# Shaping a minibinder against deoxyribose-phosphate aldolase

The starting design is a 68-residue minibinder that lays one strand alongside a strand of its target, an amniote deoxyribose-phosphate aldolase sequence, and rests a helix on the hydrophobic surface next to it. All structures and binding effects here are computed, not measured.

Target: MGCIISIKQAAWLLKAVTFIDLTTLSGDDTFSNIQRLCYKAKYPIREDLLKALNMHDKGITTAAVCVYPARVCDAVKALKAAGCSIPVASVATGFPAGQTHLKTRLEEIRLAVEDGATEIDVVINRTLVLTGQWEGRTGKKGLPHLKISTPC

Starting design: ERIIEEFKFSDGIRMIVLEDKDGNYTLKATHGDKPATAEIDSPEFLPYAAKIFVLIFKAIYGIKPDFQ

Predicted starting complex, target first:
């Protein structure tokens, strides 16, 4: 970058980071990748920038980490080992209809919560399944989401 | 925030629909002391989201589906 960022611009960027769910949804995720994700969620901004803004002791993190259900336990372990309480979200796809049985998809969610997820990010593919429409929604590139949270 | 609607289900689940000042919707469900909330990024899907939310709420807390 060849530009100087103003303190006001930097404060807005810091605020935006606190709303992010830091996500990996790779079929080949490993514990190491999850651990790196969790460390990045705990330390999302370089310390020199935080010090310049007098914010380095404020404990700024992302809002959550988001992983596939099978990786929830890894994320919980990594965050616990890092000494932080950042929430773990698990993604749930194929709702309301999919290529797997509804009971199986619901049991996968139950197990993710049992493993420590406190948020479930439900991706709704209604348009492709129910109406046969080939084009996604409006100008957005993503599918509709329903974010479900349980306390602690 | 204001309550738009309240639902009571025969299995003891209660759900309220809340609207904030900006027109965003939140769903809050309880069964006894067991709570959950849901936020929707696409309000045109609210009826489907509510159905999905109740199904997932039941799964999380081990509540049997209506067909039993």
């Amino acid at each position: 970058m060849g530009c100087i960022i103003s303190i006001k611009q930097a404060a807005w960027l810091l605020k935006a980071v606190t709303f992010i769910d830091l996500t990996t949804l790779s079929g080949d995720d490993t514990f190491s990748n999850i651990q790196r994700l969790c460390y990045k969620a705990k330390y999302p901004i370089r310390e020199d920038l935080l010090k310049a803004l007098n914010m380095h002791d404020k404990g700024i993190t992302t809002a959550a980490v988001c992983v596939y259900p099978a990786r929830v336990c890894d994320a919980v372990k990594a965050l616990k080992a890092a000494g932080c309480s950042i929430p773990v979200a698990s993604v749930a796809t194929g709702f309301p209809a999919g290529q797997t049985h509804l009971k199986t998809r619901l049991e996968e969610i139950r197990l993710a919560v049992e493993d420590g997820a406190t948020e479930i990010d439900v991706v709704i593919n209604r348009t492709l399944v129910l109406t046969g429409q080939w084009e996604g929604r409006t100008g957005k590139k993503g599918l509709p989401h329903l974010k479900i949270s349980t306390p602690c | 925030e204001r309550i738009i609607e309240e639902f009571k289900f025969s299995d003891g689940i209660r759900m309220i629909v809340l609207e904030d000042k900006d027109g965003n919707y939140t769903l809050k469900a309880t069964h006894g002391d067991k709570p959950a909330t849901a936020e929707i990024d696409s309000p045109e899907f609210l009826p489907y989201a509510a159905k999905i939310f109740v199904l997932i709420f039941k799964a999380i807390y081990g509540i049997k589906p209506d067909f039993q």

The binder's T37, H-bonding through its backbone, pairs with target S149, as E39 does with K147 and D41 with H145. From this fourth binder strand, A38 points toward target L146 and I148. The binder helix sets I52, I56 and I60 against a patch that includes target F95, I109, V113 and I148, while binder F45 sits in the connecting loop. Each design is compared with the parent sequence, meaning the best one so far.

## The paired strand and the helix face

The first design carries P35L/A38D/A59I. In the parent, P35 rests on target P151, A38 on L146 and I148, and A59 on L106. The combination is predicted to be highly unfavorable for binding. No reliable pose emerges. Burying an aspartate against two hydrophobic side chains is a likely cause, though the other mutations may contribute.

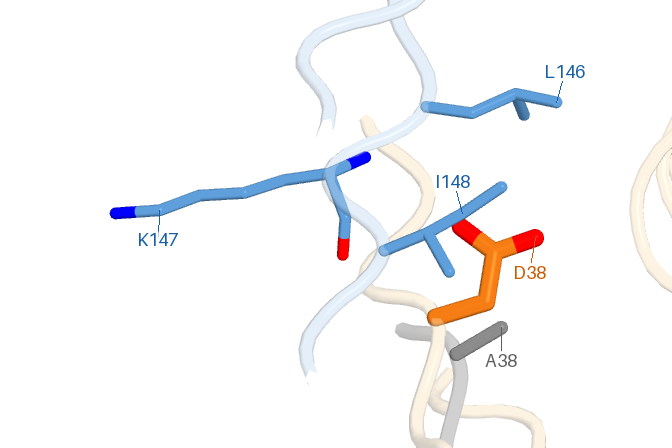
A38D beside target L146, K147 and I148, with the old side chain gray, the new one orange and target residues blue. These views use one predicted model apiece and draw its polar contacts as dashes; the text goes by what most predictions agree on, which may be fewer bonds.

P35V/E39H/F45Y changes that same proline, the residue paired with target K147, and the ring lying on target R126 and P144. Were the binder to take these on, the expected result would be better binding, and this becomes the parent sequence. V35 only grazes the target, H39 keeps the backbone pairing, and Y45 adds a hydrogen bond to R126. Binder I60 also gains target I109. The new hydroxyl plausibly helps, but it is not tested alone.

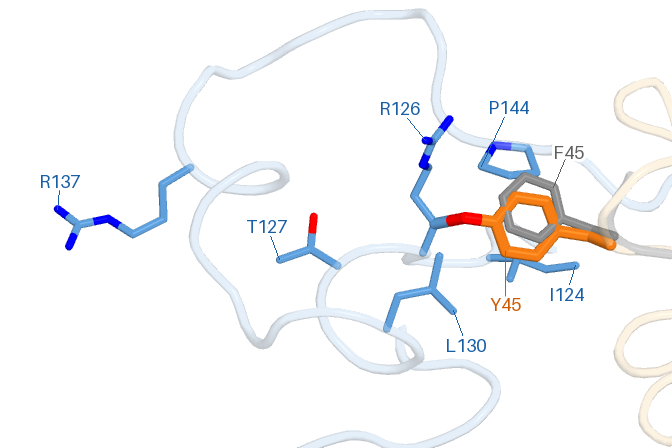
F45Y among target I124, R126, L130 and P144.

Y45L/F53W/I56F replaces that tyrosine and enlarges two helix residues: F53, on target I148, and I56, on F95, I109 and I148. These mutations are expected to weaken the complex severely. The binder cannot be placed with confidence, perhaps because larger rings crowd the interface while leucine gives up the bond to R126.

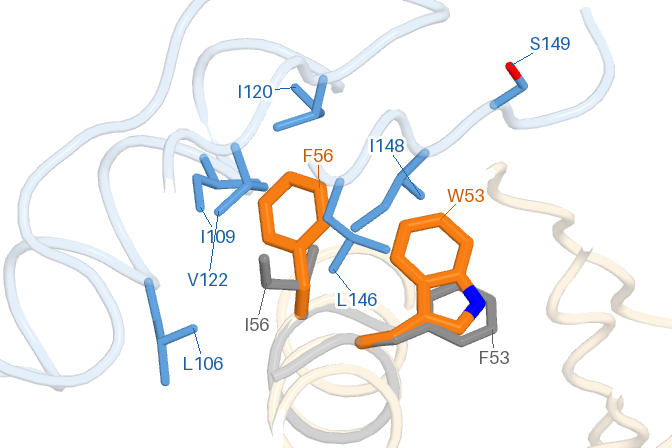
I56F and F53W, laid onto the parent's pose, near target I109, V122 and I148.

In A36G/A38W/I60L, the outgoing A36 skims target I148 through T150, A38 meets L146 and I148, and I60 meets I109, V113 and T150. Once these mutations are made, the modelled interaction is badly undermined, with no dependable pose. I suspect tryptophan cannot fit where a methyl group sat, although glycine could also loosen the strand.

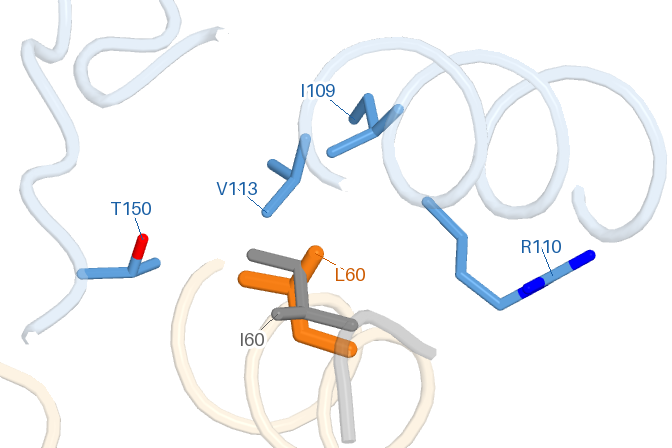
I60L with target I109, R110, V113 and T150.

## Both ends of the strand and their neighbors

L27I/D41E/F53K alters a faint contact from L27 to target L146, the hydrogen bonds from D41 to H145, and the packing of F53 on I148. At a glance, the prediction is that this hurts binding greatly. There is no trustworthy pose to inspect, but a lysine charge on a hydrophobic surface is probably costly.

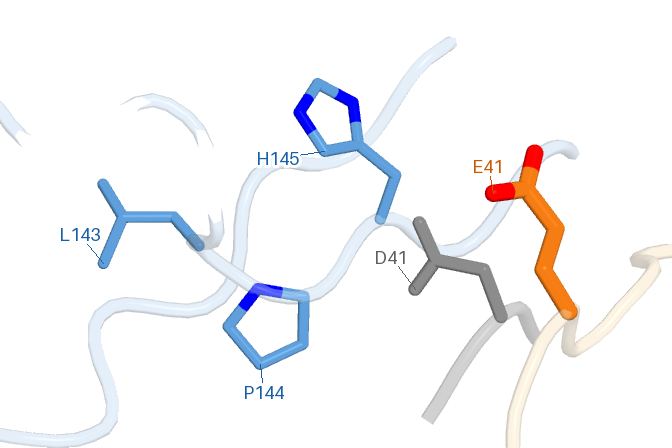
D41E, laid onto the parent's pose, beside target L143, P144 and H145.

D41P/F67Y changes the same aspartate and a phenylalanine with no consistent target contact. When binding is computed, the result is a loss relative to the parent sequence. Y67 reaches target L102, K103 and L106, while P41 touches P144 and H145 without either hydrogen bond. Proline has no amide hydrogen to donate, and the lost bonds may outweigh the added packing.

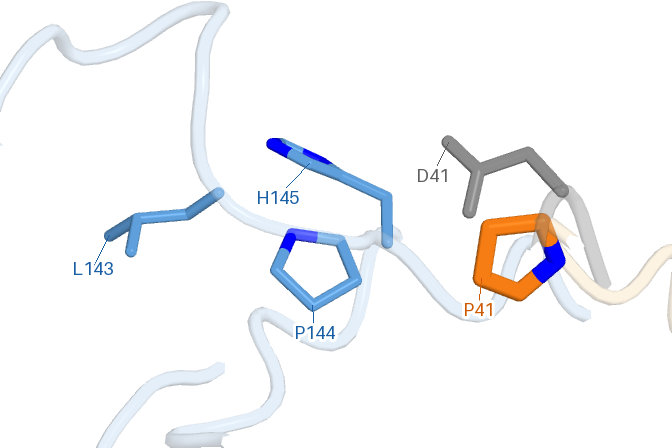
D41P next to target L143, P144 and H145.

A36L/I40L/F67P involves the lightly engaged A36, the uncommitted F67, and I40, which lies on target L146. The set is predicted to be roughly neutral for binding, so the parent stays. L36 packs against target I148 and T150, L40 keeps L146, and P67 makes no lasting contact. Binder Y45, I52 and I60 each lose some packing, which may cancel any gain.

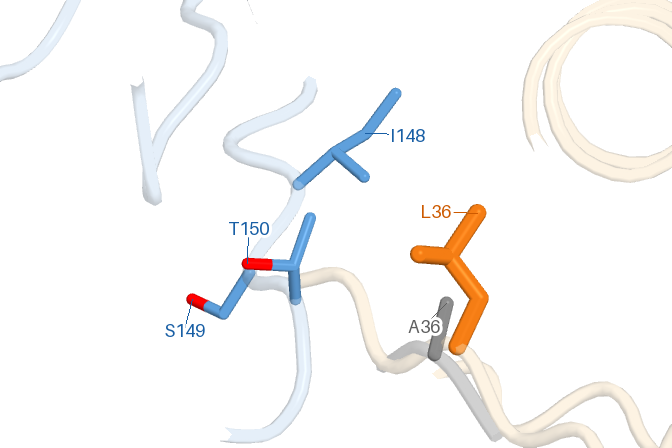
A36L alongside target I148, S149 and T150.

Y45N/I60Q puts amides in place of the ring on target R126 and P144 and the isoleucine on I109, V113 and T150. Were the binder to adopt both, the predicted result would be a large loss of binding. The pose shifts: N45 still hydrogen-bonds to R126 but loses the ring's packing, Q60 retains only V113, and binder I56 leaves target F95. Apparently that hydrogen bond cannot make up for lost hydrophobic contact.

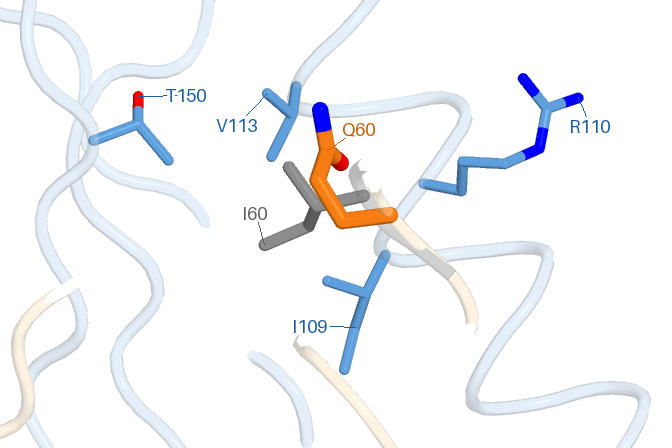
I60Q facing target I109, R110, V113 and T150.

I40L/F67P revisits the isoleucine on target L146 and the free phenylalanine, now leaving A36 alone. The pair is expected to leave the complex about as stable as before, and it is not kept. L40 holds L146, P67 stays unengaged, and target I124 trades binder I52 for Y45. Both mutations look tolerated, and comparison with the triple suggests that A36L adds little.

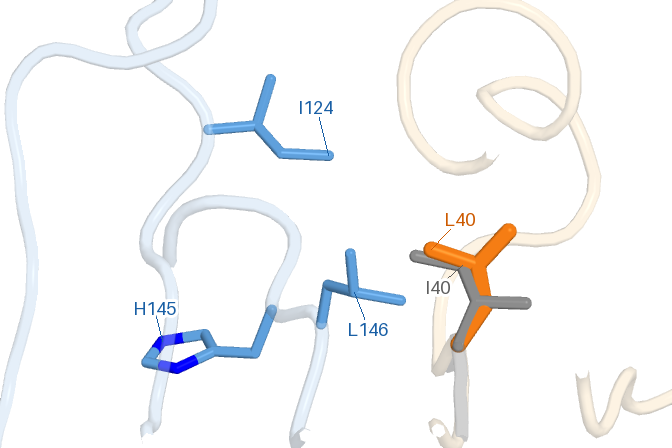
I40L near target I124, H145 and L146.

V35I/I40F/I60Y enlarges three residues: V35, which brushes target T150 and P151, I40 on L146, and I60 on I109, V113 and T150. With these in place, the predicted interaction is severely undermined. No convincing pose remains. Overpacking by one or both aromatic rings is a reasonable guess.

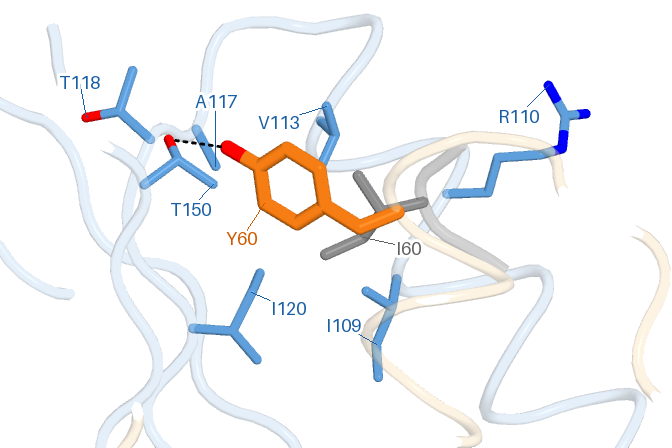
I60Y amid target I109, V113, I120 and T150.

## The helix and the adjoining loop

D41V/Y48F/I56V changes the partner of target H145, a tyrosine just touching V129, and the isoleucine on F95, I109 and I148. On a quick reading of the prediction, it seems to hurt binding. F48 finds target P96 and I124, but V41 loses the hydrogen bonds and the shorter V56 no longer reaches F95. Either loss could account for the decline.

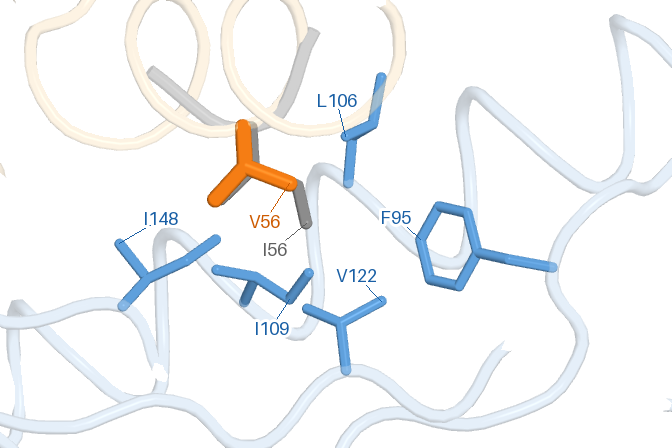
I56V with target F95, I109, V122 and I148.

For T37V/I52M/F53L, the parent has T37 paired with target S149, I52 on F95, I124 and L146, and F53 on I148. Computed binding shows a loss against the parent sequence. V37 and L53 preserve their contacts, but M52 keeps only F95. Binder A38 loses target I148 and D41 its backbone pairing with H145, despite peripheral gains at target P151 and Q99. Repacking under the helix may be disturbing the strand.

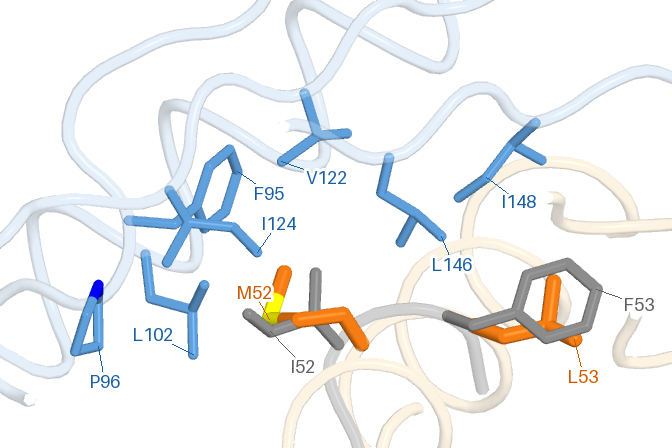
I52M and F53L near target F95, I124, L146 and I148.

A36L/Y61E changes two marginal contacts, A36 by target I148 through T150 and Y61 by T150 and P151. The pair is predicted to be strongly unfavorable for binding. The binder moves, bringing L36 to target L130 and E61 to W134, and losing contacts at H145, L146 and I148. Since A36L is tolerated in an earlier design, suspicion falls on the glutamate or on the combination.

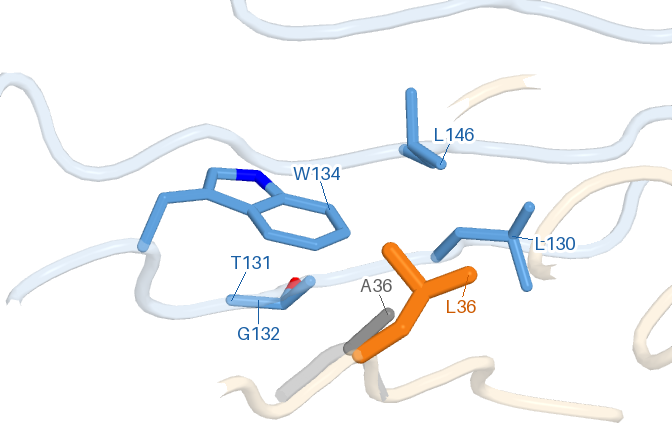
A36L, with the parent binder laid onto the variant's pose, near target L130, W134 and L146.

S42D/I52L replaces a loop serine on target P144 and the isoleucine on F95, I124 and L146. Were the binder to take on both, predicted binding would improve, and they are carried forward. D42 lightly touches target K141 and P144, L52 keeps F95 and L146, and binder I56 exchanges F95 for L106. An acid may suit this basic neighborhood, but the contacts do not clearly explain the gain.

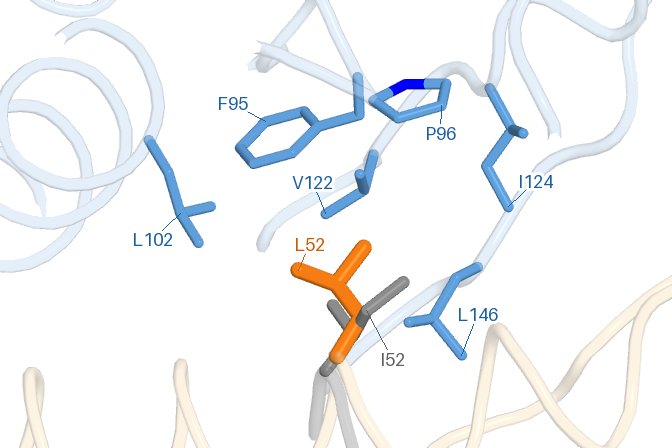
I52L among target F95, P96, I124 and L146.

Next comes L27M/I40L/E44D. In the current parent, L27 has no stable target contact, I40 only brushes H145 and L146, and E44 forms a salt bridge with target R137. The mutations are expected to strengthen the complex, and this design becomes the parent. L40 settles on target L146 and M27 grazes it, while binder L52 lets it go. D44 gives up R137, but D42 now forms a salt bridge with target R126. That exchange may help, and the earlier neutral designs argue against crediting I40L alone.

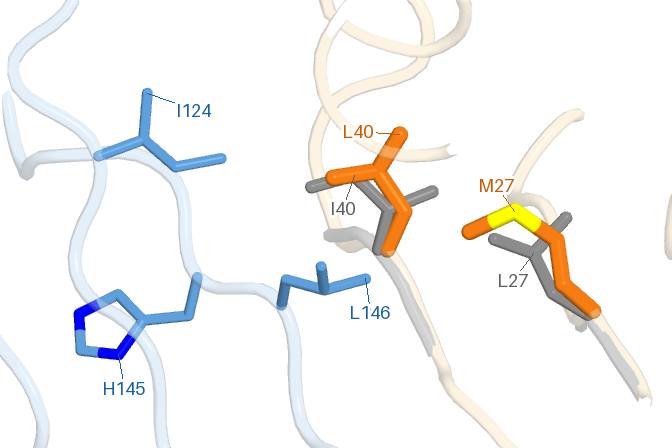
I40L and L27M beside target I124, H145 and L146.

L18F/T26S/L55D changes two strand residues without persistent target contacts, along with L55, which leans on target L106. Once these are made, the computed interaction is weakened. F18 and S26 remain unengaged, and D55 still meets L106, probably a poor partner for a charge. The salt bridge from binder D42 to target R126 also disappears, as does some packing by Y45 and Y48.

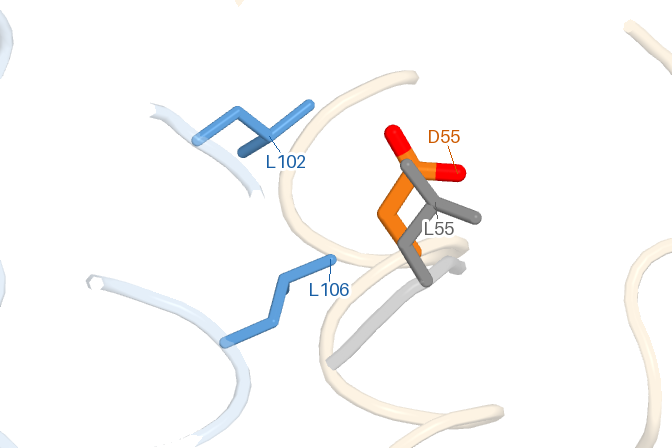
L55D next to target L102 and L106.

## The whole interface

The best design combines P35V/E39H/F45Y, S42D/I52L and L27M/I40L/E44D. It is predicted to bind far better than the start, with a confidently modelled interface.

Final design: ERIIEEFKFSDGIRMIVLEDKDGNYTMKATHGDKVATAHLDDPDYLPYAAKLFVLIFKAIYGIKPDFQ

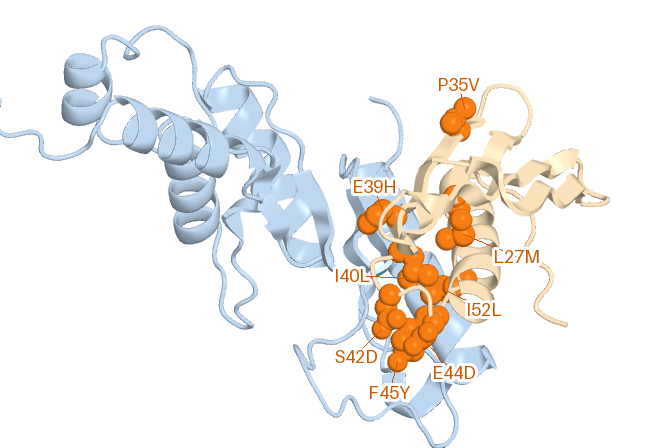
The final complex, with the target pale blue, the binder pale orange and side chains that differ from the start as orange spheres.

Because the mutations come in groups, preferences at single positions are inferences. The predictions favor a binder strand paired through positions 37, 39 and 41 with target S149, K147 and H145. They favor aspartate at 41, a small alanine at 38, and leucine or isoleucine at 40 over target L146. In the binder loop, D42 offers a charge to target R126, and Y45 spreads its ring over R126, V129, L130 and P144, although its earlier hydrogen bond is absent from the final model.

Along the binder helix, the predictions favor closely fitted hydrophobic side chains: leucine or isoleucine at 52 on target F95, phenylalanine at 53 on I148, leucine at 55 on L106, and isoleucines at 56 and 60 around I109. They argue against charged or polar groups on this face, larger aromatic rings at 38, 40, 56 or 60, glutamate at 61, and mutations that loosen the backbone pairing with target H145.